The target is the 23S rRNA (guanosine-2'-O-)-methyltransferase RlmB from Micrococcales.

Target sequence: MPELTITSPSNPRLKHVNALRRRRERDNSGLTLIDGFEELSLAIHAGVHPRTLFWCPELMAPEATSIVSDARATGAETIRLSRNAFEKIAYREGPDGVLAIVPGLHRNLTDLHPTNTTFTLIAQAVEKPGNLGAMLRTCDAAGVDAFIAADPVTDWGNPNLIRSSKGTVFSVPVAADPTEATLEWITENNIALIATTPDTDTLHTDIDYTGPIAIAVGTEKTGLDQRMLAAATHRVRIPMHGHANSLNVSTSAAIVIYEAVRQRAATH

Starting nanobody, numbered sequentially like the target: QLQLVESGGGLVQAGGSLRLSCTASGSTDLWGWFRQGPGKEREFVAYIIVFIGYTYYADSVKGRFTISRDNAKNTLYLQMNSLKSEDTAVYYCAAAKASRDYRFVWGKGTRVTVSS

The two are predicted to dock like this:
Amino acid sequence: MPELTITSPSNPRLKHVNALRRRRERDNSGLTLIDGFEELSLAIHAGVHPRTLFWCPELMAPEATSIVSDARATGAETIRLSRNAFEKIAYREGPDGVLAIVPGLHRNLTDLHPTNTTFTLIAQAVEKPGNLGAMLRTCDAAGVDAFIAADPVTDWGNPNLIRSSKGTVFSVPVAADPTEATLEWITENNIALIATTPDTDTLHTDIDYTGPIAIAVGTEKTGLDQRMLAAATHRVRIPMHGHANSLNVSTSAAIVIYEAVRQRAATH
Amino acid sequence: QLQLVESGGGLVQAGGSLRLSCTASGSTDLWGWFRQGPGKEREFVAYIIVFIGYTYYADSVKGRFTISRDNAKNTLYLQMNSLKSEDTAVYYCAAAKASRDYRFVWGKGTRVTVSS
């Protein structure tokens, strides 16, 4: 079958793509968007089957065109776009000519495999997709088993979150659920909850991270709430030596995650 | 296979300084120094989280030792100042890469002897 080519920015197929930027439309359709070659490549390698790939040769590096055949191999419809048409649907600065409609990321705690989950990150009420994306990249690099968004403000399928994660949202097991459900899950699975807070004398290095653990971080403004702090097995702080009063939440997560990595690696 | 090669050990007078180097054959995520003194267990000295540049030191060396790296040479340094006889040990470079079954890759070690 000949591949469809779209040159007009007003083509109805492009309106459908733009509608998926809205959360309501993603929830209703069960779909989301990936804008970017790197992000889509990782999603495909993680077993994602795109529904539609829009590609624009004028914007693509020649080496990147293999993603079209990769997407077709998963069963995707592929549609070639002119530059003007592609720029109508691109939502990132500096588009690279690759954009796909993929199945949405509607994941909750029941989708996690507790027997495989010995190293967990919990982010409570984190608002910015960029911070969740950065924490996802850390989780991927560190080999974290699951990343739970407790009382999430944004959805895992948010296209800006996917972009900031560089597609690692497709490789790290994720869940989104209320704080109460998250705490029940922690208890049911005998996981030690480690809450980050400035309001403790216990340093992040003072506790044992080598068993089943969940590290919890909260918002930069308010930190973790009292439900999370009261349920914690340990409350830890990161020592501060400079003039800053606090660290960015994604940096705080990385520091505690990599202390856990240090300890776990030392026992092997 | 990631490989780590230490250098820079030697004999130094108490109060003196020494710089250790560790060259890596590939990328690292967590990179640091451990040491083992005579008749003692291996102990942590300092580490760096490579992609954020965060450094952390054992209390026994804080203020005297500085960990740093040179990205172009893929080399980790440990600058040891105000050395004490208690710093006498074999110093090991260690690194871990992303993996669900994290394991340190260890260098062979470099001996530091601090004479009084």

All structures and binding effects here are computed predictions, and experiments might show something different.

The first variant changes I to W at binder position 52 and is predicted to weaken binding greatly. I52 only grazes the target's T251, A254 and I255, and with tryptophan the binder cannot be placed reliably. The indole may be too bulky to fit beside this helix, though there are no dependable new contacts to confirm it. The starting design remains the running best.

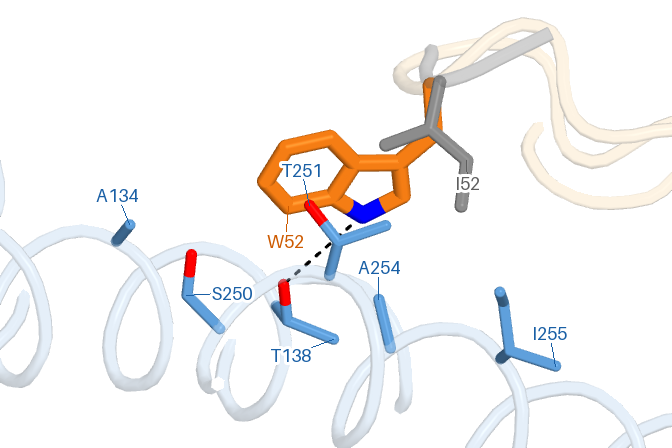
I to W at position 52, with the old side chain in gray, the new one in orange and target residues, including T251, A254 and I255, in blue. These views use one predicted model apiece and draw its polar contacts as dashes; the text goes by what most predictions agree on, which may be fewer bonds.

The next variant combines F to E at position 51 with Y to K at position 102, and it comes out ahead in the prediction. F51 rests against the target's T138, A254 and Y258, whereas E51 only brushes T138. Y102 hydrogen-bonds to the target backbone at A142 and lies against V261 and A265. K102 instead bonds to the backbone of G143 and forms a salt bridge with D145, despite the like charge of the target's R264 nearby. This pairing may outweigh the lost aromatic packing, but the variant cannot separate the two substitutions. Both are carried forward.

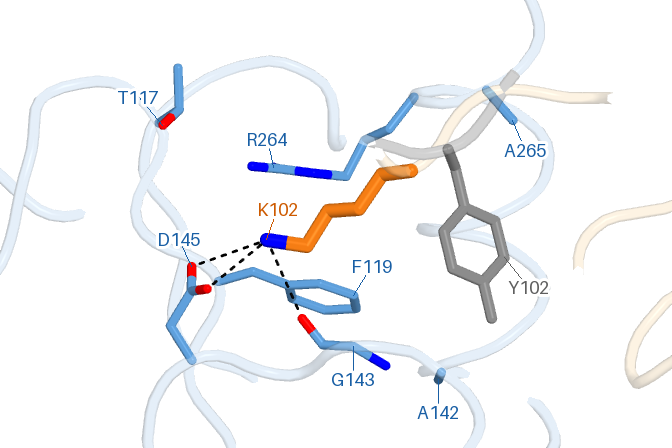
Y to K at position 102, with target residues A142, G143, D145 and R264.

With Y to F at position 54 and K to E at position 97, the modelled interaction gets weaker. F54 keeps the contact with the target's I255 and adds H204 and I238, while either residue at 97 just reaches A141. Elsewhere, the binder's R100 gains a salt bridge to D140, but K102 loses its bridge to D145 and R103 leaves the target's H268. These losses may outweigh the gains, although neither substitution can be singled out. Both are dropped.

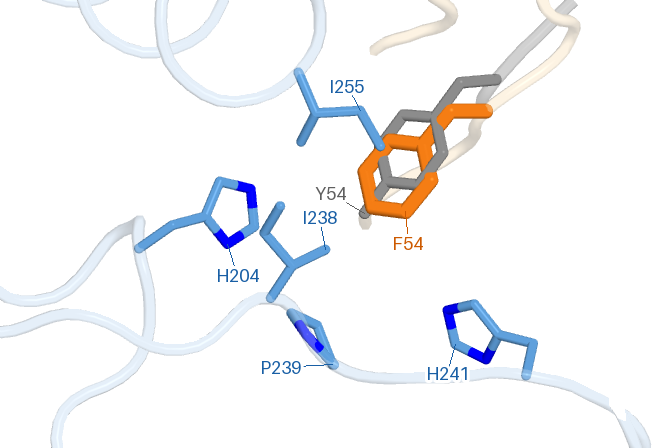
Y to F at position 54, with target residues H204, I238 and I255.

Substituting T to V at position 28 is expected to reduce affinity. Neither side chain has a lasting contact with the target, so the contacts do not explain the result. T28 stays.

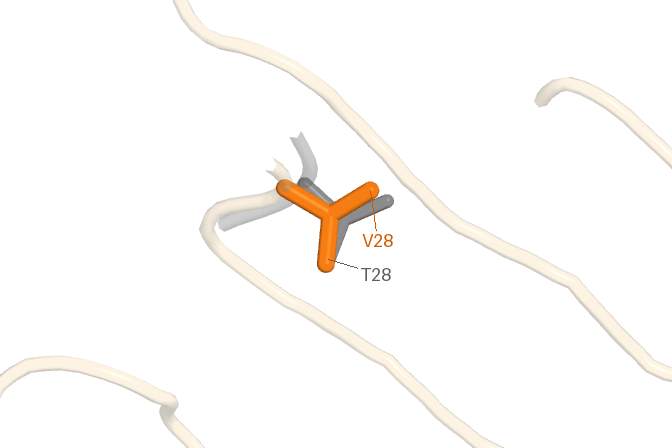
T to V at position 28, with no target residue near enough to draw.

For A to V at position 96, the predicted effect is positive. Alanine scarcely reaches the target's V261, while valine sits against it. The added methyl groups probably fill a small hydrophobic gap, and V96 joins the running best.

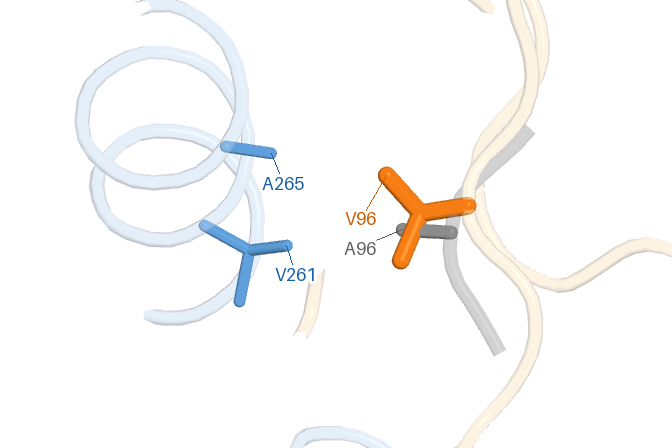
A to V at position 96, with target residues V261 and A265.

A variant with R to L at position 103 comes out far behind in the prediction. R103 lies against the target's H268, whereas leucine finds no stable partner. The neighbouring binder residue F104 also loses contact with the target's R262 and A266, which suggests that the substitution unsettles this stretch of the loop. R103 is retained.

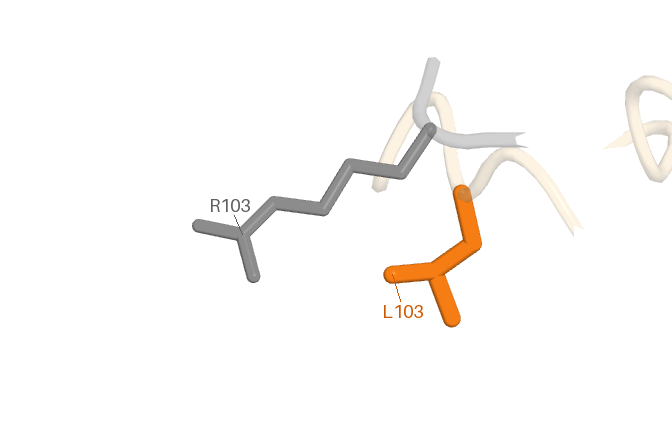
R to L at position 103, with the old binder laid onto the new pose and no target residue near enough to draw.

Changing S to R at position 99 is predicted to strengthen binding. Serine makes no persistent contact, but arginine extends to the target's D140, forming a salt bridge with its carboxylate and a hydrogen bond to its backbone. The binder's F104 also gains a backbone hydrogen bond with A265. A long, positive side chain appears well matched to this acidic site, and the variant becomes the running best.

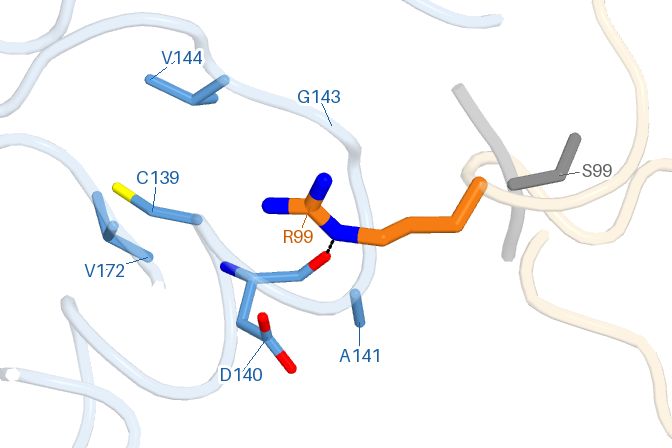
S to R at position 99, with target residues D140 and A141.

When the substitution is I to Y at position 52, the modelled interaction gets much weaker. In the running best, I52 now sits against the target's A254 and I255; tyrosine meets T251 and A254 instead. The binder's K102 recovers contacts with G143 and D145 that had lapsed, but L30 leaves V261, E51 loses a hydrogen bond it had acquired with T138, and F104 loses its bond to A265. Together with the tryptophan result, this suggests that large aromatic rings fit poorly here. I52 stays.

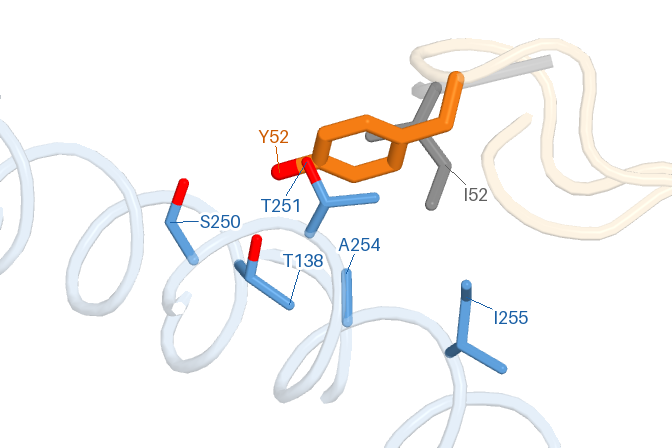
I to Y at position 52, with target residues T251, A254 and I255.

Pairing Y to Q at position 56 with F to D at position 104 has a negative predicted effect. Q56 still touches the target's T205 but lacks tyrosine's hydrogen bond to it and its contact with H204. F104 spans the target's R262, A265 and A266, whereas D104 only skims A265. The binder also shifts, and R99 loses its salt bridge as K102 regains its own. Losing either ring could be responsible, and neither substitution is kept.

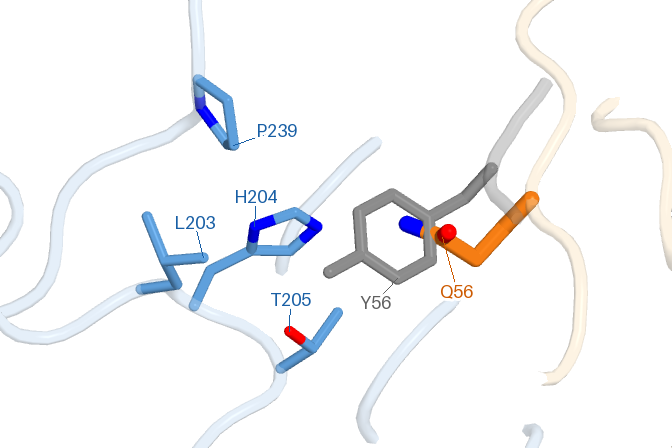
Y to Q at position 56, with target residues H204 and T205.

The substitution R to V at position 100 is expected to enhance affinity. Although R100 pairs with the target's D145 in the starting design, it has no regular contact in the running best, and valine has none either. However, the binder's K102 regains its hydrogen bond to G143 and its salt bridge with D145. Removing a nearby positive charge may let the lysine settle there. V100 is carried forward.

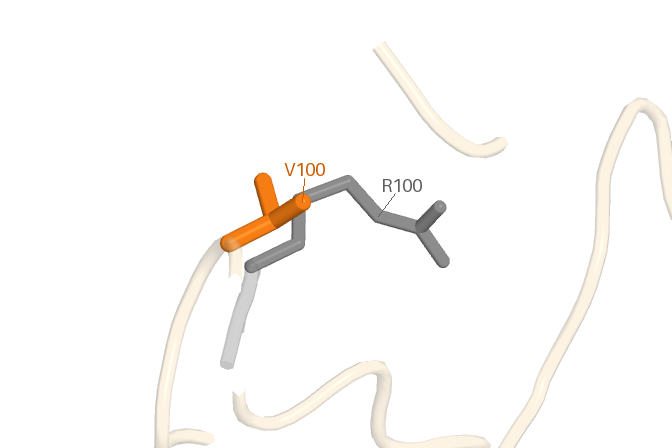
R to V at position 100, with no target residue near enough to draw.

Reverting K to Y at position 102 is predicted to weaken binding sharply. Tyrosine nestles among the target's F119, A142, G143 and V261 and hydrogen-bonds to the backbone of A142 and G143, but it cannot form the salt bridge with D145. The binder's F104 also loses contact with R262. In this setting, charge pairing seems to be worth more than broader contact, so K102 remains.

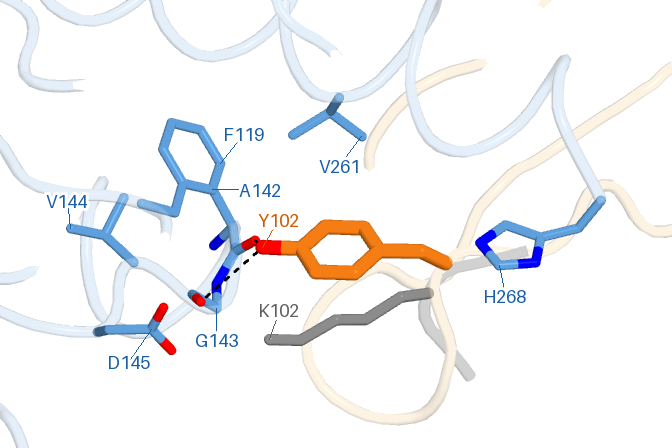
K to Y at position 102, with target residues F119, A142, G143, D145 and V261.

With R to V at position 103, the variant comes out behind in the prediction. Valine preserves the contact with the target's H268, yet the binder's K102 loses its links to G143 and D145. As with leucine, replacing R103 disturbs a neighbour, so arginine may help hold the loop in shape. The running best is unchanged.

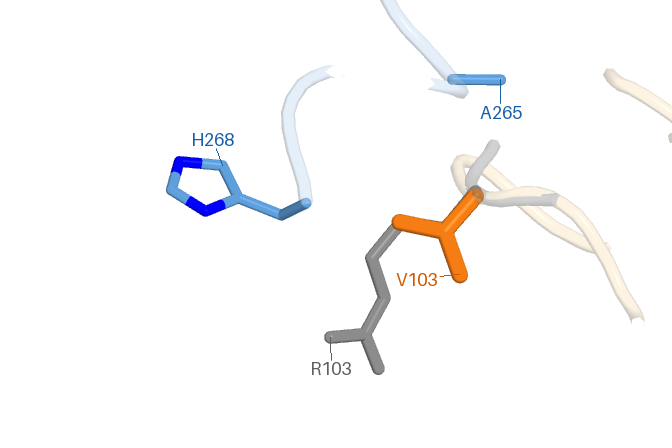
R to V at position 103, with target residues A265 and H268.

Changing Y to N at position 47 leaves predicted affinity about the same. Y47 hydrogen-bonds to the target's E259 and leans on R262, while the shorter asparagine only grazes R262. The tyrosine's contacts apparently add little net benefit, but with no gain from the substitution, Y47 stays.

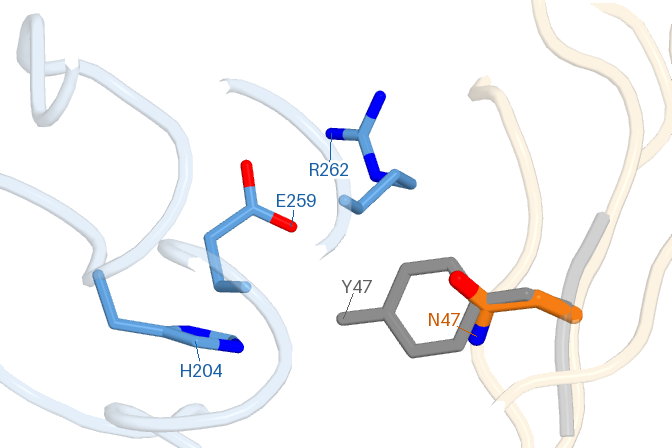
Y to N at position 47, with target residues H204, E259 and R262.

For R to S at position 99 together with K to Y at position 102, the predicted effect is strongly negative. The salt bridges to the target's D140 and D145 vanish, leaving S99 in faint contact with A141 and Y102 with A142 and A265. The binder's I52 also slips from A254. Because the substitution at 102 carries a large predicted penalty alone, the share due to position 99 is unclear. Both are discarded.

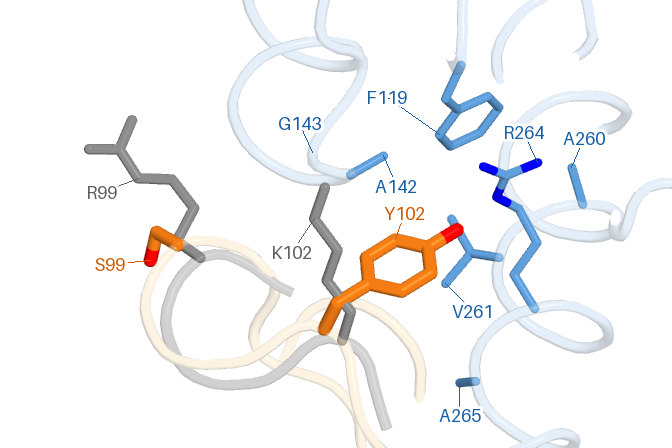
K to Y at position 102 and R to S at position 99, with target residues A142, G143 and A265.

Combining E to R at position 51 with F to V at position 104 is expected to reduce affinity greatly. R51 hydrogen-bonds to the target's T138, as E51 does, but fits less closely against it. V104 keeps contact with the target's A265 while losing the backbone hydrogen bond and the reach to R262 and A266. The binder also loses the contact from I52 to A254 and the bond from K102 to G143. The charge reversal, the smaller side chain at 104 or both may be the cause, and neither is adopted.

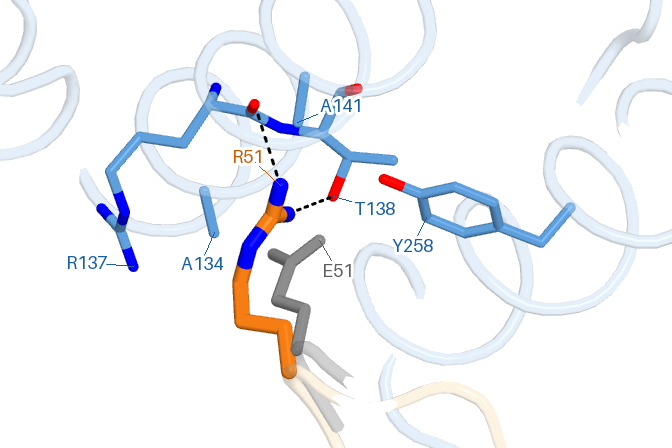
E to R at position 51, with target residues R137, T138 and Y258.

The best design overall carries F to E at position 51, A to V at 96, S to R at 99, R to V at 100 and Y to K at 102. It comes out far ahead of the starting design in the prediction, and its interface is modelled with confidence.

Final sequence: QLQLVESGGGLVQAGGSLRLSCTASGSTDLWGWFRQGPGKEREFVAYIIVEIGYTYYADSVKGRFTISRDNAKNTLYLQMNSLKSEDTAVYYCAAVKARVDKRFVWGKGTRVTVSS

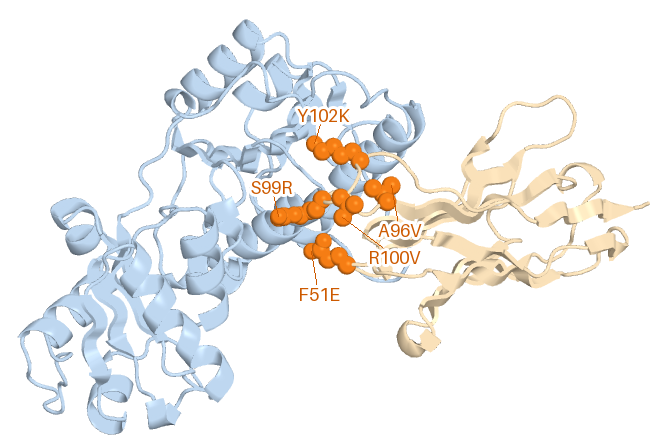
The whole final complex, with the target in pale blue, the binder in pale orange and the side chains that differ from the start as orange spheres.

Against this target, the predictions favor a binder that combines charge pairing with closely fitted hydrophobic contact. Long, positive side chains at binder positions 99 and 102 meet the target's D140 and D145, and valine is preferred to another arginine at 100. Along the target helix from A254 to A266, the binder's L30, I49, I52, Y54, V96 and F104 supply the packing, with valine favored over alanine at 96. The binder's E51 and Y56 hydrogen-bond to T138 and T205, although their individual value, like that of F104, is uncertain because they change only in paired substitutions. Arginine is favored at 103 and threonine at 28, while position 47 tolerates asparagine.

The predictions disfavor large aromatic residues at 52, leucine or valine at 103, and tyrosine in place of lysine at 102, even when the ring touches more of the target.